The target is a VOC domain-containing protein from the Terrabacteria group.

Target sequence: MNQTLEVAFLGVSDVDVSKDFYTRAGFNPDHDSVVHEGLRFVQMTPPGSGCSIAFGEGITEVVPGGAHLMLCADDITAARQHLLDAGFDVSEVDVQPWGHFVYFSDPDGNRWNVQYLPHRHTND

Starting nanobody, numbered sequentially rather than by an antibody scheme: QLQLVESGGGLVQAGGSLRLSCTASGSTYFMGWFRQGPGKEREFVAYIILMLGKIYYADSVKGRFTISRDNAKNTLYLQMNSLKSEDTAVYYCAAIRMGRIIELVWGKGTRVTVSS

Predicted complex (target, then binder):
């Protein structure tokens, strides 16, 4: 059985602040609609990803700031520089035997890393 | 693409009842009824967020209107009882499908006229 995870809901406290944050992080703002006051749906997708994050007003019970999420990138140095240029507080590259990582957090404390996994790039 | 088909509007005397139907062409995360009366802004009437199992009603319709759903048919019903002249409006169905491509769709609307 092949399944895809397509949307993960995040808890956020201020939708506009979070939308701006993820736009600066490079996510595509695929959808933003206000159905009525207090009911708003936002969906944003990293370029090349089959999975999006979603957040809004009145659409989920997820508590702000509780998520731990991971991205993969082919070029960790370029990914880190993009986040720095966007004004983020980004870690140094953390070098481990299984991969290279940088870490950052969104305005609500949702934790992210970006990973480069060298073993995925071998042509075995 | 998500499509909505509404039905059930008409002319009814005050105190009467009507049932509106809205059928979606596929599964939805949100379905709801909104209305726009003469010279007024569109306002919500009732909606359901299906994943949460939560139903919401506008204060002006609580106790008189009930939404229900036939999940097998992707159909939302609005049972309107004890109708008042203030309920005269075009009633719109709206739905959101969540997934790889989000779709927000509004129906064309169905007219409800409540005569005194």
């Amino acid at each position: 059985m092949n399944q895809t995870l397509e949307v993960a809901f995040l808890g956020v406290s201020d939708v506009d602040v979070s939308k701006d944050f993820y736009t600066r992080a490079g996510f595509n703002p695929d959808h933003d609609s206000v159905v009525h006051e207090g009911l708003r749906f936002v969906q944003m997708t990293p370029p090349g990803s089959g999975c999006s994050i979603a957040f809004g007003e009145g659409i989920t019970e997820v508590v702000p700031g509780g998520a731990h999420l991971m991205l993969c990138a082919d070029d960790i140095t370029a990914a880190r520089q993009h986040l720095l240029d966007a004004g983020f507080d980004v870690s140094e590259v953390d070098v481990q035997p299984w991969g290279h990582f940088v870490y950052f957090s969104d305005p609500d404390g949702n934790r992210w890393n970006v990973q480069y996994l060298p073993h995925r790039h071998t042509n075995d | 693409q998500l499509q909505l088909v509404e039905s059930g509007g008409g002319l009814v005397q005050a105190g009467g009842s009507l049932r509106l139907s809205c059928t979606a062409s596929g599964s939805t995360y949100f379905m709801g009824w909104f209305r726009q009366g003469p010279g007024k802004e569109r306002e919500f009437v009732a909606y359901i967020i299906l994943m949460l199992g939560k139903i919401y009603y506008a204060d002006s319709v609580k106790g008189r209107f009930t939404i229900s759903r036939d999940n097998a048919k992707n159909t939302l019903y609005l049972q309107m009882n004890s109708l008042k002249s203030e309920d005269t409006a075009v009633y719109y169905c709206a739905a959101i499908r969540m997934g790889r491509i989000i779709e927000l769709v509004w129906g064309k609307g169905t007219r409800v006229t409540v005569s005194s």

Every structure and outcome here is a prediction, with no measured affinity behind it.

We begin with G99A, in the binder's CDR3 loop, where the glycine backbone hydrogen-bonds to Gln43 on a target strand. The design ranks higher and becomes the current lead. Alanine keeps the same bond, so the contacts don't explain the gain.

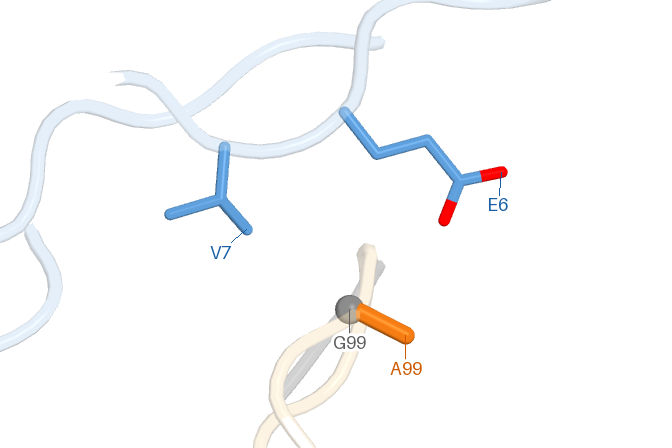
G99A beside target Glu6 and Val7, with the old side chain gray, the new one orange and target residues blue. Throughout, dashed lines are the polar contacts of just the one model drawn; some don't hold up in repeat predictions, and the text doesn't count them.

With A99H, a bulky ring replaces the alanine that bonds to target Gln43. This ranks lower, so alanine stays. Histidine only grazes target Glu6, Val7 and Gln43, and both it and binder Arg100 lose a backbone hydrogen bond. There is probably too little room.

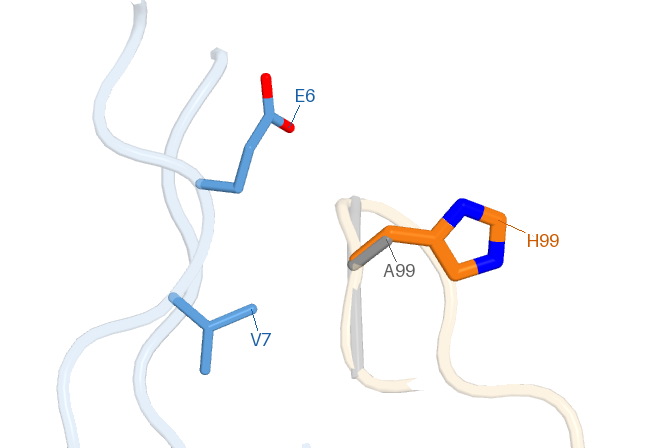
A99H with target Glu6 and Val7.

Over in CDR1, Y29T replaces a tyrosine that rests on target Phe9 and Phe41 and hydrogen-bonds to the backbone of Ile59. The design ranks far lower. Threonine makes no lasting contact, and although binder Met51 now meets target Phe9, it apparently cannot replace a ring suited to this aromatic patch.

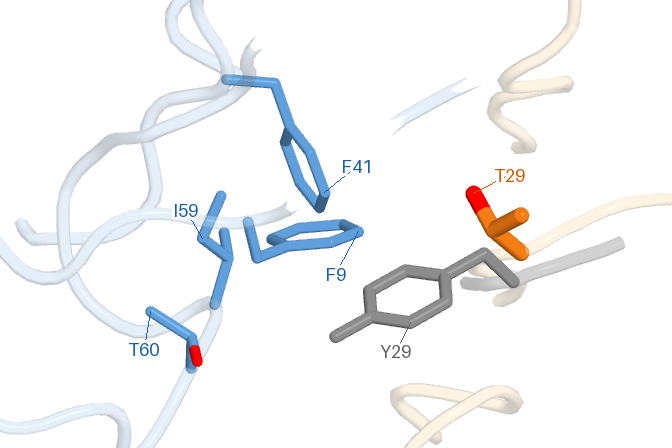
Y29T among target Phe9, Phe41, Ile59 and Thr60.

Back in CDR3, I102T changes an isoleucine lying against the target's strand residues His31 and Gln43. It ranks higher, and we carry it forward. Thr102 still touches His31, makes backbone hydrogen bonds to both and adds a side-chain bond to Gln43. A small polar group seems to suit these polar neighbors.

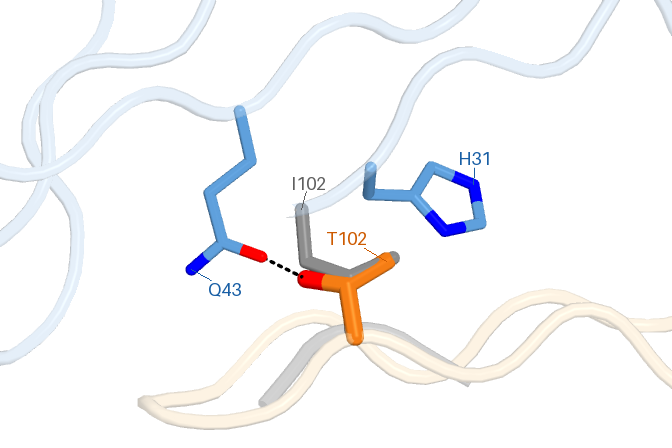
I102T with target His31 and Gln43.

Now take F30Y, I55T, I96V and T102F together. Binder Phe30 covers target Val35, Leu39 and Phe41; of the others, Ile55 has no stable contact, Ile96 meets target Phe41, and Thr102 holds its hydrogen bonds. The ranking is about level, and the current lead stays. Tyr30 loses target Phe41, Val96 keeps it, and Thr55 remains uninvolved. Phe102 gives up the bonds but lies against target His31 and Phe41, which may offset the losses.

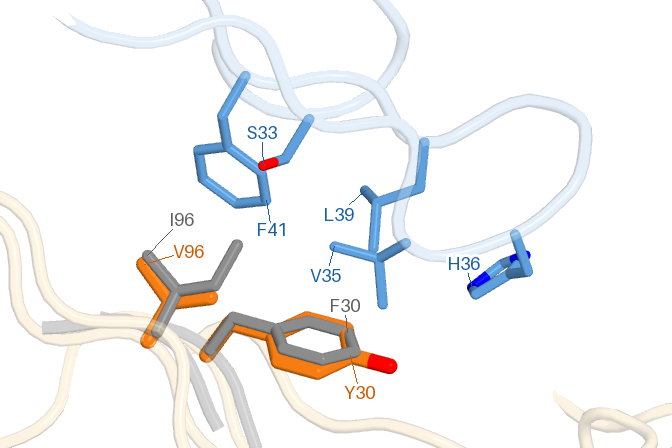
F30Y and I96V with target Ser33, Val35, His36, Leu39 and Phe41.

I49L alters a CDR2 residue that just brushes the target loop at Gly58 and Ile59. The result ranks lower. Leucine settles against Ile59, but binder Arg100 loses its packing against target Glu6 and its bond to Ser49. Perhaps the new shape nudges the whole binder.

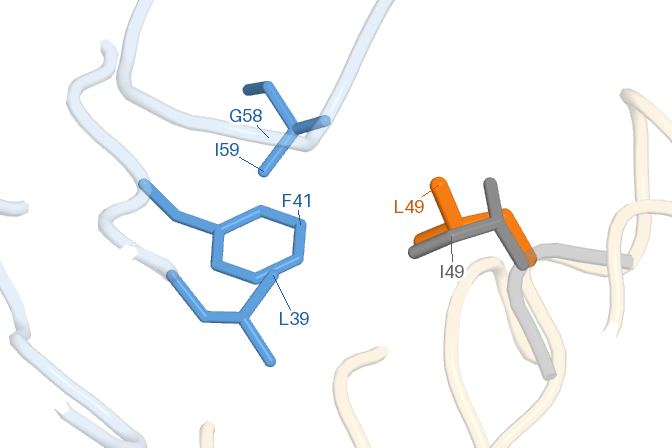
I49L near target Leu39, Phe41, Gly58 and Ile59.

Next come Y47W, I49V, K54G and L104F. On the binder, Tyr47 touches target Leu39, Ile49 skims that same loop, Lys54 forms a salt bridge with target Glu61, and Leu104 meets target Val35. This design ranks far lower. Trp47 reaches target Val35 and Leu39, and Val49 changes little, but Gly54 loses the bridge and Phe104 slips off Val35. Binder Tyr29 and Phe30 also lose some contacts, so the cost may be shared.

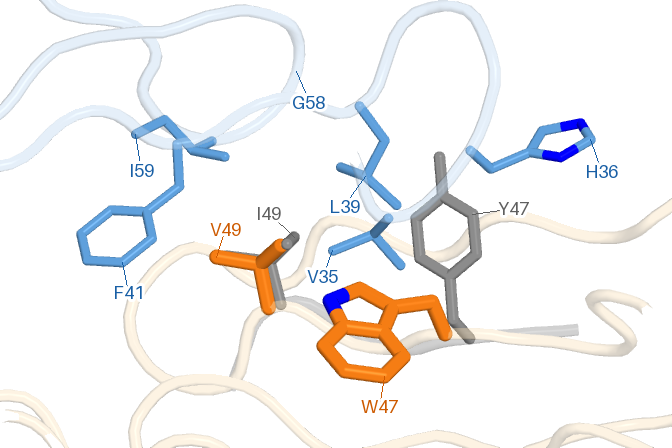
Y47W and I49V with target Val35, His36, Leu39, Phe41, Gly58 and Ile59.

The swap I101N replaces a binder side chain that hardly reaches target Gln43. The ranking holds steady, and isoleucine stays. Asparagine finds no stable partner, suggesting that this position contributes little.

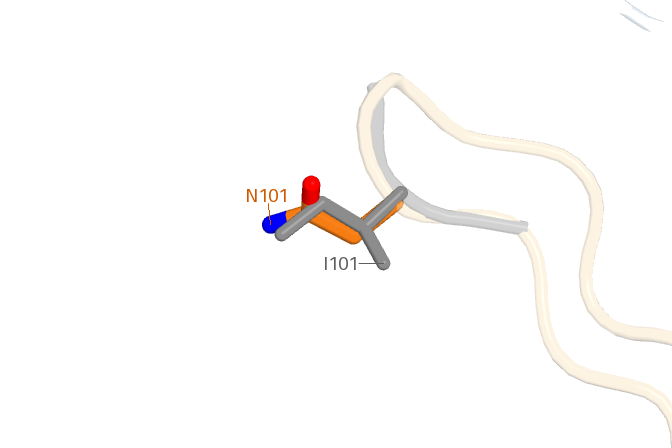
I101N, with no target residue close enough to be drawn.

What about T102R, at the threonine bonded to target His31 and Gln43? It ranks far lower. Arginine reaches target Val7 and still bonds to Gln43, but the backbone bonds go, and binder Met98 leaves target Phe9 and Phe41. The long, charged side chain probably displaces the loop.

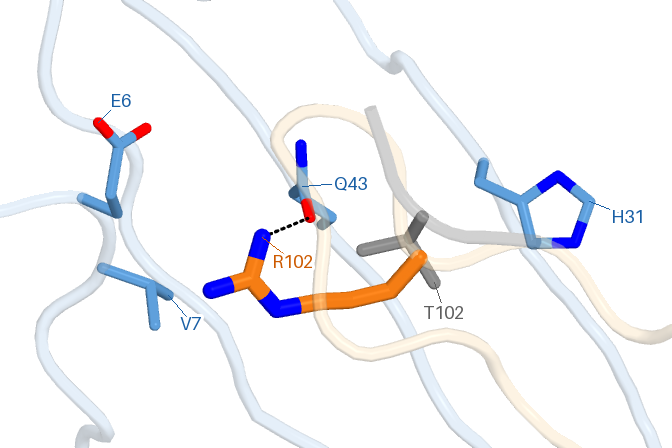
T102R among target Glu6, Val7, His31 and Gln43.

A99G restores glycine where the binder backbone bonds to target Gln43. This ranks about the same, and we keep alanine. That bond survives, though binder Arg100 loses its bonds to target Gln43 and Ser49. Alanine's earlier advantage may depend on the surrounding sequence.

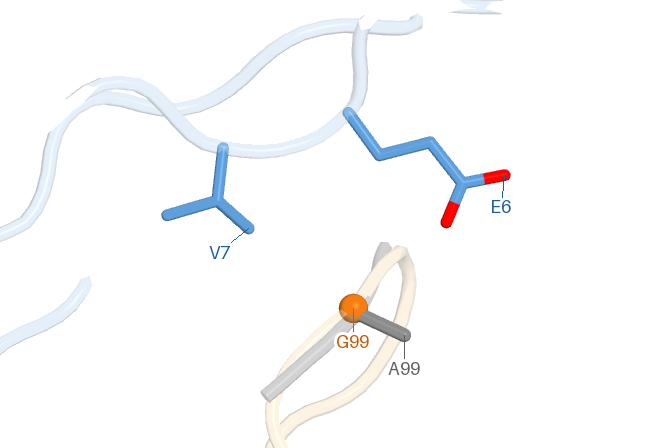
A99G beside target Glu6 and Val7.

L104S shortens the CDR3 leucine that leans on target Val35. The ranking barely moves, leaving the current lead in place. Serine only skims target His31 and Ser33, and binder Trp106 also lets go of Val35, so these contacts look dispensable.

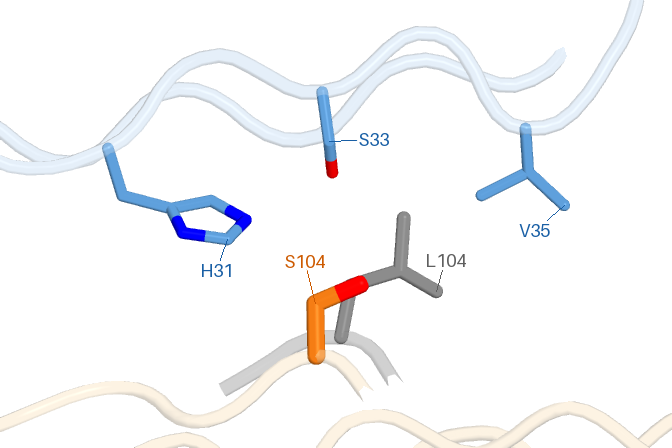
L104S with target His31, Ser33 and Val35.

Consider F30Y, L52T, A99D and L104K. In that order, the old residues touch the target's hydrophobic patch around Leu39, its Thr60 and Glu61, its Gln43, and its Val35. The combination ranks far lower. The binder cannot be placed reliably, so we have no new contacts to read. Charge at the apparently tight position 99 is one possible cause.

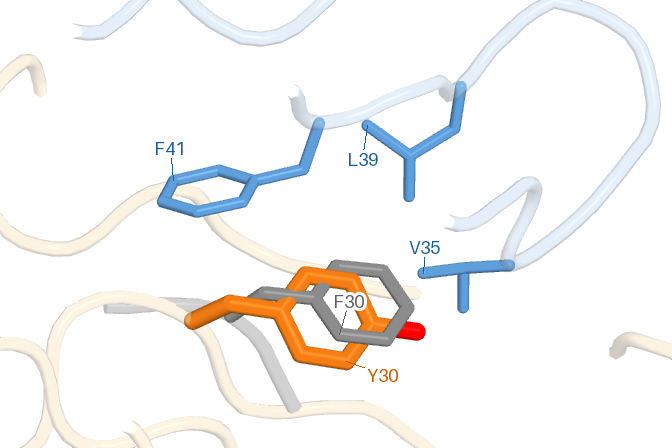
F30Y with target Val35, Leu39 and Phe41.

Another design combines Y47E, I49L, G53D and L104Y. Binder Tyr47 touches target Leu39, Ile49 grazes target Gly58 and Ile59, Gly53 has no regular partner, and Leu104 meets target Val35. It ranks higher, and all four swaps enter the current lead. Glu47 hydrogen-bonds to target His36, Leu49 takes over target Leu39, Asp53 stays free, and Tyr104 spans target Ser33 and Val35. Since I49L alone ranks lower, it may need the room Tyr47 vacates, but we cannot credit any single swap.

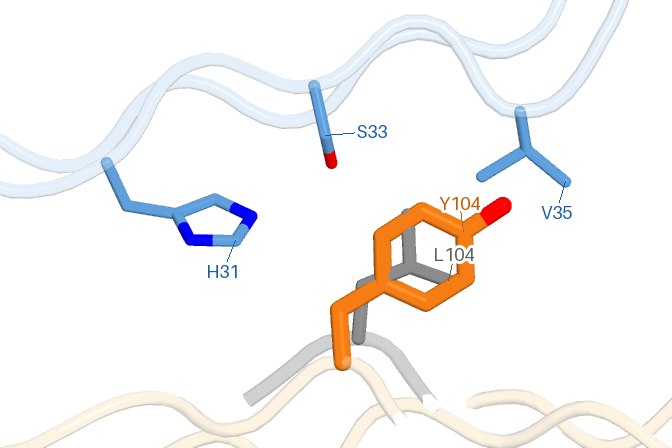
L104Y beside target His31, Ser33 and Val35.

Y104Q takes away the ring lying across target Ser33 and Val35. The two designs rank about equally, and tyrosine stays. Glutamine hydrogen-bonds to Ser33 instead, another sign that this position is tolerant.

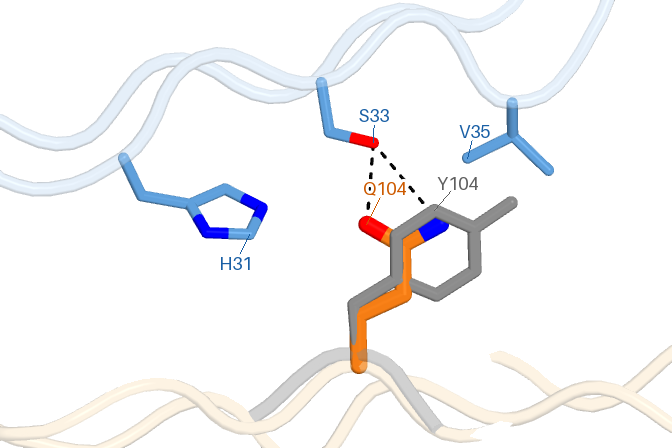
Y104Q with target His31, Ser33 and Val35.

T102D changes the threonine that touches target His31 and bonds to Gln43. This one ranks far lower, with no dependable placement on the target. Aspartate may be costly to bury here, or may be repelled by target Asp30.

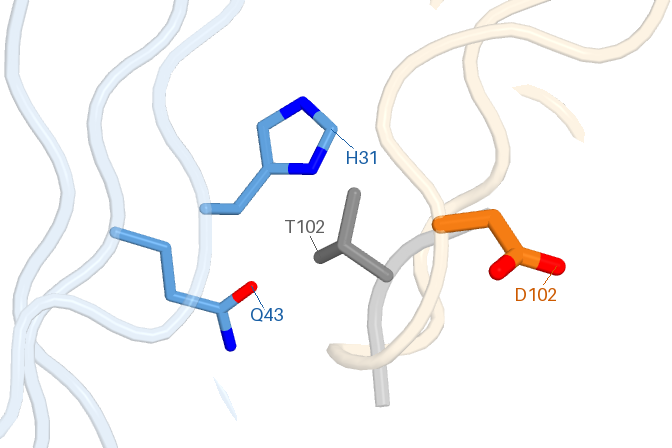
T102D laid onto the earlier design's pose, with target His31 and Gln43.

Now we try F30M, L52Y, R100K and Y104R. Binder Phe30 covers target Val35 and Leu39, Leu52 brushes the target loop around Thr60, and Tyr104 meets target Ser33 and Val35. Binder Arg100 forms a salt bridge with target Asp30, bonds to Glu6, Gln43 and Ser49, and touches Thr45 and Gly50. The design ranks far lower, and its position on the target is uncertain. Lysine may be unable to sustain arginine's network, though the other swaps could also matter.

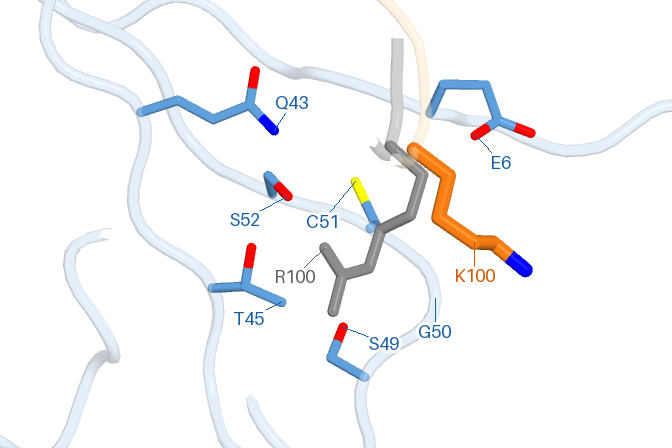
R100K among target Glu6, Gln43, Thr45, Ser49, Gly50, Cys51 and Ser52.

So the best design carries Y47E, I49L, G53D, G99A, I102T and L104Y. It ranks far higher than the start, and its interface is predicted with confidence.

Its sequence: QLQLVESGGGLVQAGGSLRLSCTASGSTYFMGWFRQGPGKEREFVAEILLMLDKIYYADSVKGRFTISRDNAKNTLYLQMNSLKSEDTAVYYCAAIRMARITEYVWGKGTRVTVSS

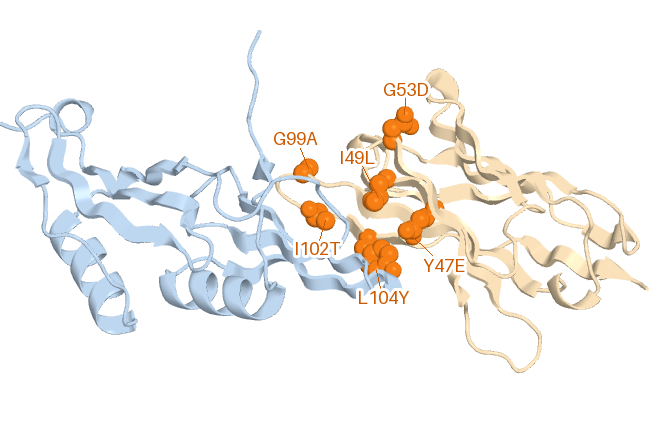
The whole final complex, with the target pale blue, the binder pale orange and side chains that differ from the start as orange spheres.

What does this target want? The predictions favor hydrophobic cover for its strands: binder Tyr29, Ile96 and Met98 over the patch at target Phe9 and Phe41, and binder Phe30, Phe34 and Leu49 over the patch at target Val35 and Leu39. Around that core, the favored design has polar partners, with Glu47 at target His36, Lys54 at target Glu61 and Arg100 at target Asp30, although none of those three is tested alone.

Beside target Gln43, the predictions favor a small residue at binder position 99 and an uncharged one at 102, preferably threonine. Binder positions 101 and 104 allow more freedom. For predicted binding, avoid trading away the ring at 29, crowding 99 or putting either charge at 102, and judge leucine at 49 together with its neighbors.